An arginine on a β-strand stands out at this site on the bacterial pilus assembly protein PilZ, with hydrophobic side chains and an acidic loop nearby. The binder is an antibody Fv. All structures and outcomes described here are a structural model's predictions, plausible but untested by experiment.

Target sequence: MAEKRNINRYRKRLQLRFGENGPAHMAFTEDISESGLFIRTSRVYPPNTNLEIELLSIEDDELVNMKGVVMWAKAVPSALLRTAKKSGMGVKITNITSGEECYNKLLD

Starting design: VH: QVQLVQSGAEVKKPGASVKVSCKASGYTKSPYSIHWVRQAPGQGLEWMGWIIFQLGTTNYAQKFQGRVTMTRDTSISTAYMELSRLRSDDTAVYYCARAIIFPLSPTNAGFTYWGQGTLVTVSS VL: DIQMTQSPSSLSASVGDRVTITCRASQSIDEELNWYQQKPGKAPKLLIYAAFLLRSGVPSRFSGSGSGTDFTLTISSLQPEDFATYYCQQDYSDPTTFGQGTKVEIK

A model of the two together, with the target as the first chain:
């Protein structure tokens, strides 16, 4: 029988840069987990886009470098922004290239 | 924890030079910039420039081009700012401050650590 | 260069008051704005980065908001230790620039 794991999500707003061909765009996380990030941004990429990410832990004085893949994207056109809904992306972490210990500390 | 300790106060005559040091203690894995910011008595903060500590590359505010030199010695974790041809309006407290760099997008994070400041008085 | 204009230049307030300081950029800087607190004879201290993110150890009565050109620092209930000068700073582009400061004084 397959066993389902619960993935803990931590509400952490962290500064980051991200992009497909280098992490050129600034944004923020809404939450983080062992396996993923929710990135709040109007600059969304379609699902299956590979991203480069530089995540700042200002408290640890360290950048976490990672690669991810867009799992879902939600773009809210400006004509519909009269509600509080916000654009963003759910990103699965595919690799943490540096700063893995720092990232794990953020998962509290 | 990172701590920035600056050299002591200096009194200089117009036309002289001053070299202020900023020694970091504590370990940091990520690249960072050291910024120099001065504050004249009763005035606000004035940015002078930065040095990328790991690379030694610099960027100076236009106002200080030709008078300021920023250097570092990686073996003793120390940054330096030298200001030449001093004038009385260079009288200020000089701070060093540190920011983590996003290396592929050359903007800085906020200045998380500051030195205690170095008073430089220029009087004739 | 991007000019940062703070308002007001000074204010008087009592303990318990809500204090609001504004900062306006001469062009859009997205959310790349920091807030510092400085007490007399001391170095500035980073309170808020990226317009609204509190540094660890900063009391929750401090909050930041804004995007683009207009930014606000709010102290929801002023405490005795909050009487200081506050500076905004853009780090969107070189040269990084500071606002002229806002002195918060006891009434």
């Amino acid at each position: 029988m397959a066993e389902k794991r619960n993935i803990n999500r931590y509400r952490k707003r962290l500064q980051l840069r991200f992009g497909e061909n280098g992490p050129a765009h600034m944004a923020f996380t809404e939450d983080i987990s062992e396996s993923g990030l929710f990135i709040r941004t109007s600059r969304v990429y379609p699902p299956n886009t590979n991203l480069e990410i530089e995540l700042l832990s200002i408290e640890d004085d360290e950048l976490v470098n990672m690669k991810g893949v867009v799992m879902w994207a939600k773009a809210v056109p400006s004509a519909l922004l009269r509600t509080a809904k916000k654009s963003g992306m759910g990103v699965k972490i595919t690799n943490i290239t540096s700063g893995e210990e720092c990232y794990n500390k953020l998962l509290d | 924890q990172v701590q920035l300790v600056q050299s002591g106060a200096e009194v200089k005559k117009p036309g002289a030079s001053v070299k202020v040091s900023c020694k970091a203690s504590g370990y940091t894995k990520s690249p960072y910039s050291i910024h120099w910011v001065r504050q004249a008595p009763g005035q606000g903060l004035e940015w002078m420039g930065w040095i990328i500590f790991q690379l030694g590359t610099t960027n100076y505010a236009q106002k200080f081009q030709g008078r300021v030199t920023m250097t570092r010695d990686t073996s003793i974790s120390t940054a330096y700012m030298e200001l030449s041809r001093l004038r009385s309006d260079d009288t200020a407290v000089y701070y060093c401050a540190r920011a983590i760099i996003f290396p592929l997008s050359p903007t800085n994070a906020g200045f998380t650590y500051w030195g205690q400041g170095t008073l430089v008085t220029v009087s004739s | 260069d991007i000019q940062m204009t703070q308002s007001p230049s000074s204010l008087s307030a009592s303990v318990g008051d809500r204090v609001t300081i504004t900062c306006r950029a001469s062009q859009s800087i997205d959310e790349e704005l920091n807030w510092y607190q400085q007490k007399p004879g001391k170095a500035p201290k980073l309170l808020i980065y990226a317009a609204f993110l509190l540094r660890s150890g900063v009391p929750s009565r401090f909050s930041g908001s804004g995007s683009g050109t207009d930014f606000t620092l709010t102290i929801s209930s002023l405490q005795p230790e909050d009487f200081a000068t506050y500076y905004c700073q853009q780090d969107y582009s070189d040269p990084t620039t500071f606002g002229q400061g806002t002195k918060v004084e006891i009434k």

Numbering runs sequentially along each chain. Binder residues are labelled heavy-chain or light-chain, and all others belong to the target.

At the start, heavy-chain I100 and F102 in CDR-H3 rest against target L56 and L63, and heavy-chain R98 pairs with D61. Light-chain E32 forms a salt bridge with R17, while CDR-L2 covers F28.

## Variant 1

Seemingly, the variant with heavy-chain P103A and light-chain F52I has higher predicted affinity than the starting design. In CDR-H3, the proline leans on target E54, whereas the alanine touches P23 and makes a backbone hydrogen bond to E54, plausibly through the amide hydrogen that proline lacks. In CDR-L2, the isoleucine keeps the phenylalanine's contact with F28 and adds R13. Either mutation could be responsible, and both are carried forward.

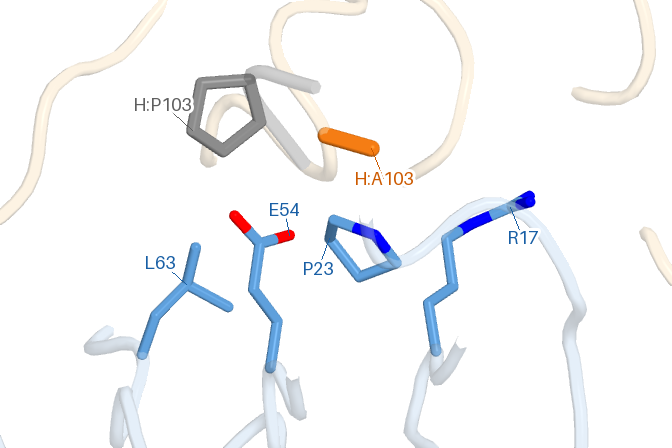
Heavy-chain P103A beside target R17, P23, E54 and L63, with the old side chain gray, the new one orange and target residues blue. Each close-up shows one of several predicted models, with close polar atoms joined by dashes; only those that persist from model to model count as bonds in the text.

## Variant 2

Light-chain E31Y appears to improve predicted binding. Both residues at this CDR-L1 position lie against target M26 and F28, but an aromatic ring probably suits that nonpolar surface better than a carboxylate does. Heavy-chain L104 also settles against G22 and P23. The tyrosine is kept.

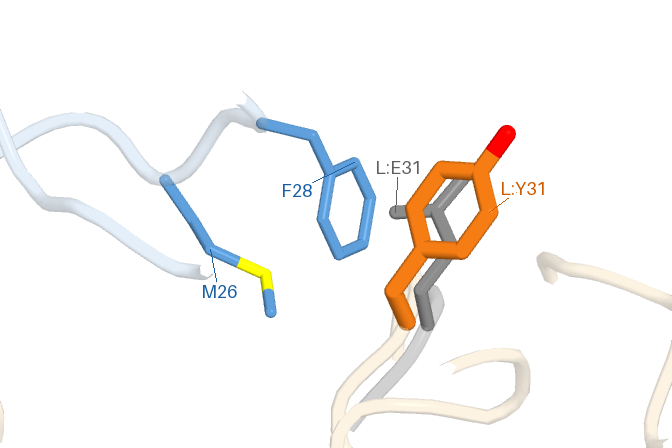
Light-chain E31Y with target M26 and F28.

## Variant 3

Relative to the best design so far, heavy-chain I101G with light-chain Y49Q and R55L probably binds far worse, according to the model. Beforehand, light-chain Y49, a framework residue, covers target L56 and I58, while heavy-chain I101 grazes L63 and light-chain R55 grazes I58. The variant cannot be placed reliably, so its contacts are unknown. Loss of the aromatic ring and a more flexible CDR-H3 are both possible causes. None of the mutations is retained.

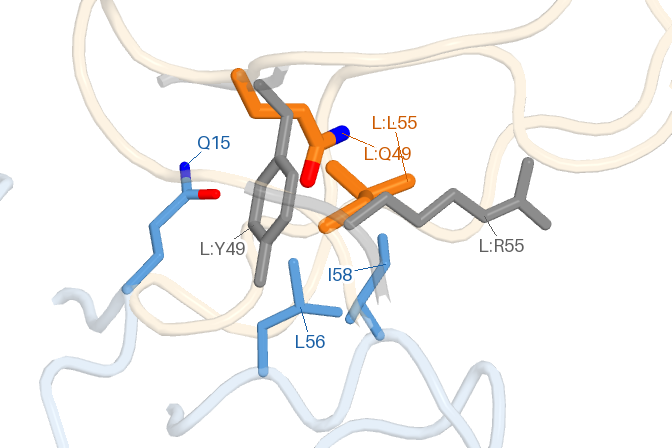
Light-chain Y49Q and R55L, laid onto the earlier design's pose, with target Q15, L56 and I58.

## Variant 4

With heavy-chain L104I and light-chain A50I and I52P, predicted binding goes down sharply. The heavy-chain leucine spans target G22, P23 and A24, but the isoleucine reaches only P23. Both new CDR-L2 residues still meet F28, yet light-chain Y31 leaves M26 and F28, and light-chain E32 loses its salt bridge to R17. Added bulk and a proline in CDR-L2 may displace neighbouring CDR-L1, though the effects cannot be separated. The variant is discarded.

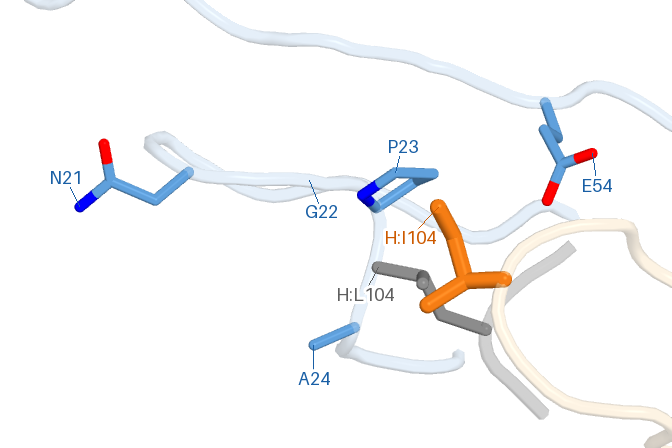
Heavy-chain L104I with target N21, G22, P23, A24 and E54.

## Variant 5

The computed affinity of light-chain Y31S is lower than that of the best design so far. Serine still touches target F28 but falls short of M26, and heavy-chain L104 loses G22 and P23. Tyrosine thus outperforms both glutamate and serine, suggesting that the ring itself contributes, beyond the removal of a charge. It stays.

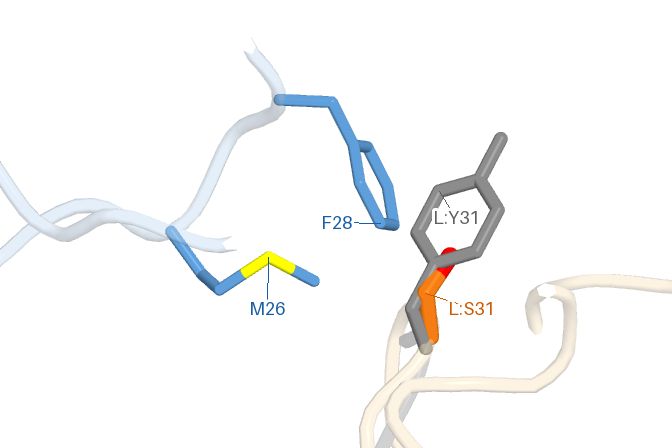
Light-chain Y31S with target M26 and F28.

## Variant 6

Heavy-chain K29Y, T107A and G110P together appear to strengthen modelled binding. In CDR-H1, the lysine contacts only target E62. The tyrosine lies against E62, L63, G99 and C102, hydrogen bonds to the L63 backbone, and bonds through its own backbone to E62. Adjacent heavy-chain S30 also gains hydrogen bonds to E62.

In CDR-H3, the alanine gives up a marginal contact with R17, while the proline brushes L56 and I58 and may stiffen the loop. The tyrosine changes the contacts most, but it is not tested alone. All three mutations are carried forward.

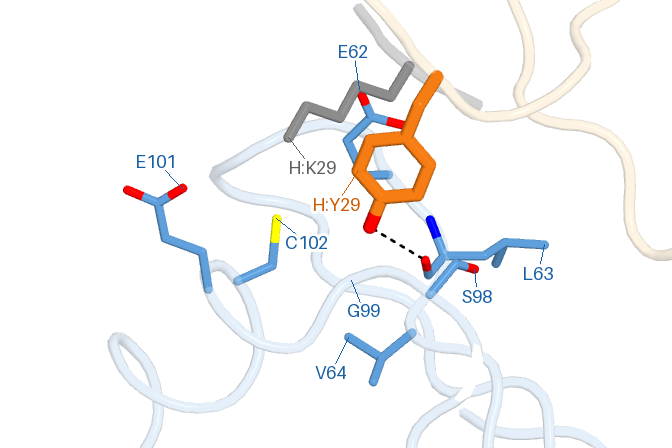
Heavy-chain K29Y with target E62, L63, V64, S98, G99, E101 and C102.

## Variant 7

Relative to the best design so far, heavy-chain I100V is predicted to bind about the same. The shorter CDR-H3 side chain keeps target L63 and lets go of D61, so isoleucine's extra carbon seems dispensable. The mutation is not adopted here.

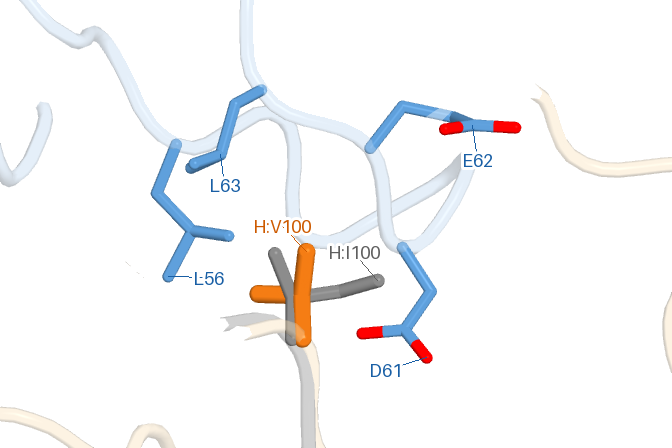
Heavy-chain I100V with target L56, D61, E62 and L63.

## Variant 8

When heavy-chain I100V is combined with light-chain E32D, predicted binding stays roughly level. The valine now touches both target D61 and L63, as isoleucine does. The shorter aspartate in CDR-L1 only skims R17 and M26, giving up the salt bridge to R17 at no apparent cost. That pairing may therefore be optional while a negative charge remains nearby. The best design so far is unchanged.

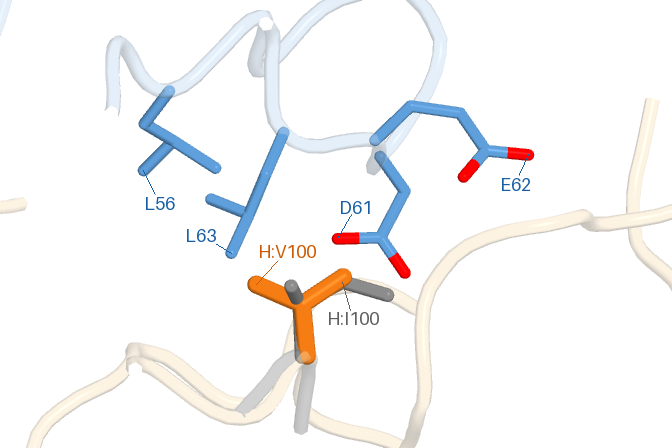
Heavy-chain I100V, in the variant with light-chain E32D, beside target L56, D61, E62 and L63.

## Variant 9

Seemingly, light-chain E32R lowers the modelled affinity. The arginine rests on target M26 but puts a positive charge beside R17, replacing a salt bridge with likely repulsion. Heavy-chain L104 also loses G22 and P23. Reversing the charge evidently matters more than shortening the acid, and glutamate is retained.

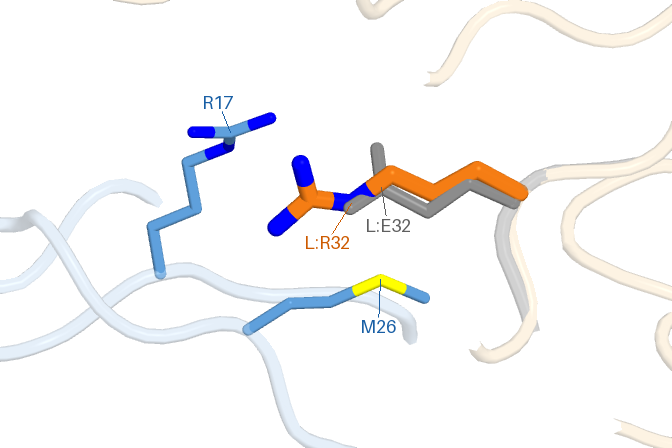
Light-chain E32R with target R17 and M26.

## Variant 10

Light-chain L53E with S56G appears to impair predicted binding. The CDR-L2 leucine lies across target R13, L14, Q15 and F28. Glutamate instead contacts K12 and R13 and hydrogen bonds to the R13 backbone. The glycine exchanges serine's packing on E59 for a backbone hydrogen bond, and heavy-chain Y29 loses some of its packing. The new polar contacts probably fail to repay the lost nonpolar ones, although neither mutation is isolated. Both are dropped.

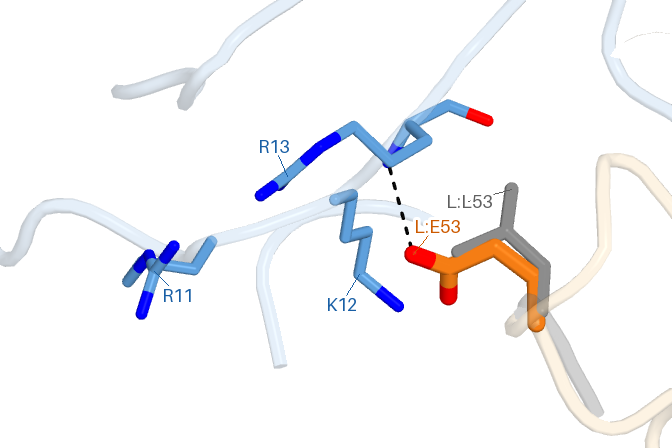
Light-chain L53E, with the old binder laid onto the new pose, beside target R11, K12 and R13.

## Variant 11

Compared with the best design so far, heavy-chain I101M with light-chain Y49N and A50P is expected to bind worse. The methionine only grazes target L63, as before, and the proline keeps alanine's contacts with Q15 and F28. The asparagine hydrogen bonds to Q15 but abandons tyrosine's cover of L56 and I58, while light-chain R55 gains I58 and a salt bridge to D61. As in variant 3, losing the ring is a plausible but unisolated cause. The variant is set aside.

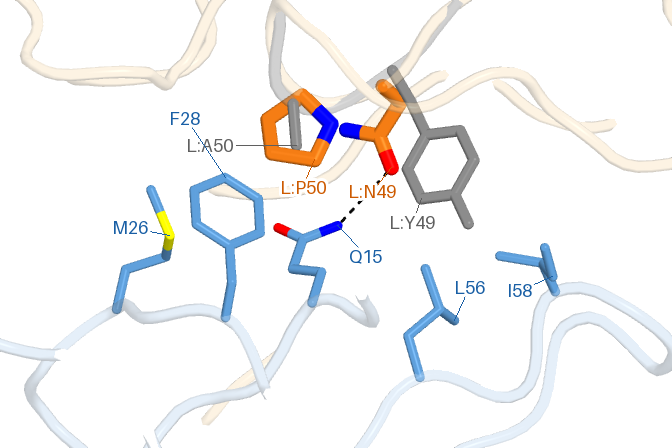
Light-chain A50P and Y49N with target Q15, M26, F28, L56 and I58.

## Variant 12

With heavy-chain Y29F, P31L and A103P, computed binding goes down. Phenylalanine keeps target E62, G99 and C102, but lacks the hydroxyl and loses both the hydrogen bond and the packing to L63. The restored proline forfeits the backbone bond to E54. Heavy-chain position 31 makes no lasting contact in either form. The lost hydrogen bonds could explain the decline, and none of the mutations is kept.

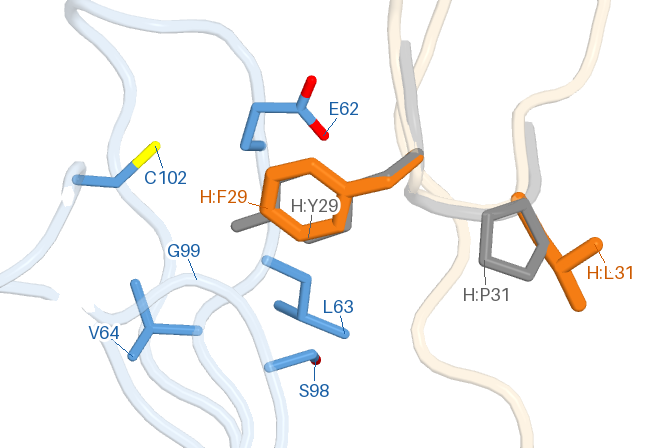
Heavy-chain Y29F and P31L with target E62, L63, V64, S98, G99 and C102.

## Variant 13

The predicted affinity of the variant with heavy-chain Y29K and L104R and light-chain E32Y is lower than that of the best design so far. The lysine forms a salt bridge with target E101 but loses L63, G99 and C102, and heavy-chain S30 loses its hydrogen bonds to E62. The arginine pairs with target E52 and keeps P23, leaving G22 and A24. The light-chain tyrosine touches M26 and replaces the R17 salt bridge with a hydrogen bond and packing. The new charge pairs seem not to offset these losses, and the variant is discarded.

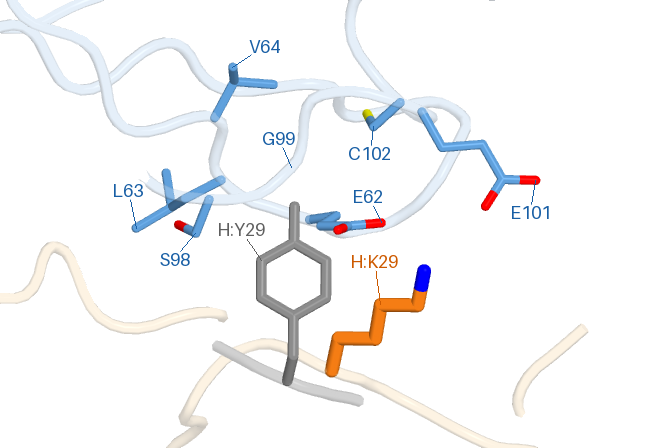
Heavy-chain Y29K with target E62, L63, V64, S98, G99, E101 and C102.

## Variant 14

Heavy-chain A99S and I100V with light-chain D91S appear to improve modelled binding. The valine preserves contact with target D61 and L63. Neither heavy-chain position 99 nor light-chain position 91, in CDR-L3, touches the target steadily before or after. Light-chain L46 gains I58, while heavy-chain F102 loses L56. Since the valine alone is neutral in variant 7, the serines may help indirectly, but the contacts do not explain the gain. All three mutations are carried forward.

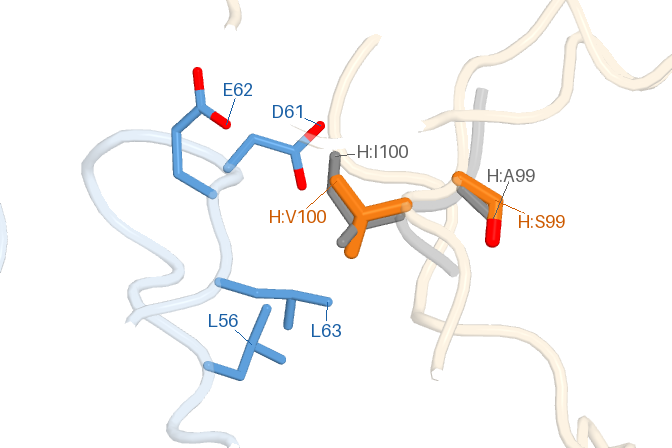
Heavy-chain I100V and A99S with target L56, D61, E62 and L63.

## Variant 15

Relative to the best design so far, heavy-chain V100I, I101V and L104R probably leave predicted binding about the same. The isoleucine contacts target D61 and L63, and the new valine remains marginal at L63. The arginine covers G22, P23 and A24 as leucine does, presumably through its aliphatic stem. These mutations are not adopted.

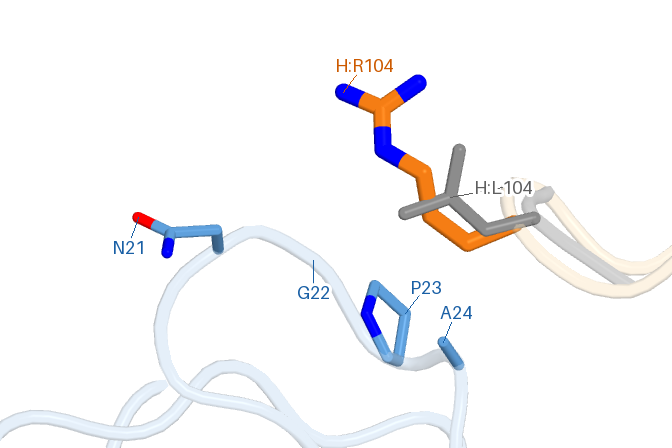
Heavy-chain L104R with target N21, G22, P23 and A24.

## The resulting design

Variant 14 is the best overall, with a confidently modelled interface and far better predicted binding than the start. It carries heavy-chain K29Y, A99S, I100V, P103A, T107A and G110P, and light-chain E31Y, F52I and D91S.

Final design: VH: QVQLVQSGAEVKKPGASVKVSCKASGYTYSPYSIHWVRQAPGQGLEWMGWIIFQLGTTNYAQKFQGRVTMTRDTSISTAYMELSRLRSDDTAVYYCARSVIFALSPANAPFTYWGQGTLVTVSS VL: DIQMTQSPSSLSASVGDRVTITCRASQSIDYELNWYQQKPGKAPKLLIYAAILLRSGVPSRFSGSGSGTDFTLTISSLQPEDFATYYCQQSYSDPTTFGQGTKVEIK

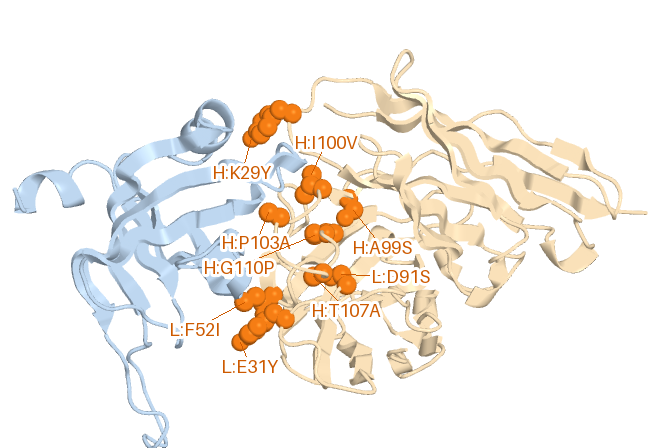
The whole final complex, with the target pale blue, the binder pale orange and side chains that differ from the start as orange spheres.

The predictions favor tyrosine at light-chain 31, beside target F28, and, on evidence from combined mutations, at heavy-chain 29, against E62, L63, G99 and C102. They likewise favor light-chain Y49 over L56 and I58, light-chain L53 across R13 to Q15 and F28, and a heavy-chain 103 backbone free to bond with E54. Heavy-chain R98 and F102, never varied, meet D61 and L63 respectively. Heavy-chain 100 accepts isoleucine or valine, and heavy-chain 104 can accommodate leucine or arginine along G22 to A24. Light-chain 32 suits either acid near R17.

The predictions disfavor a positive charge facing R17 and serine at light-chain 31. Less conclusively, they argue against bulk or proline at light-chain 50 and 52, and against exchanging broad nonpolar packing for isolated hydrogen bonds or salt bridges.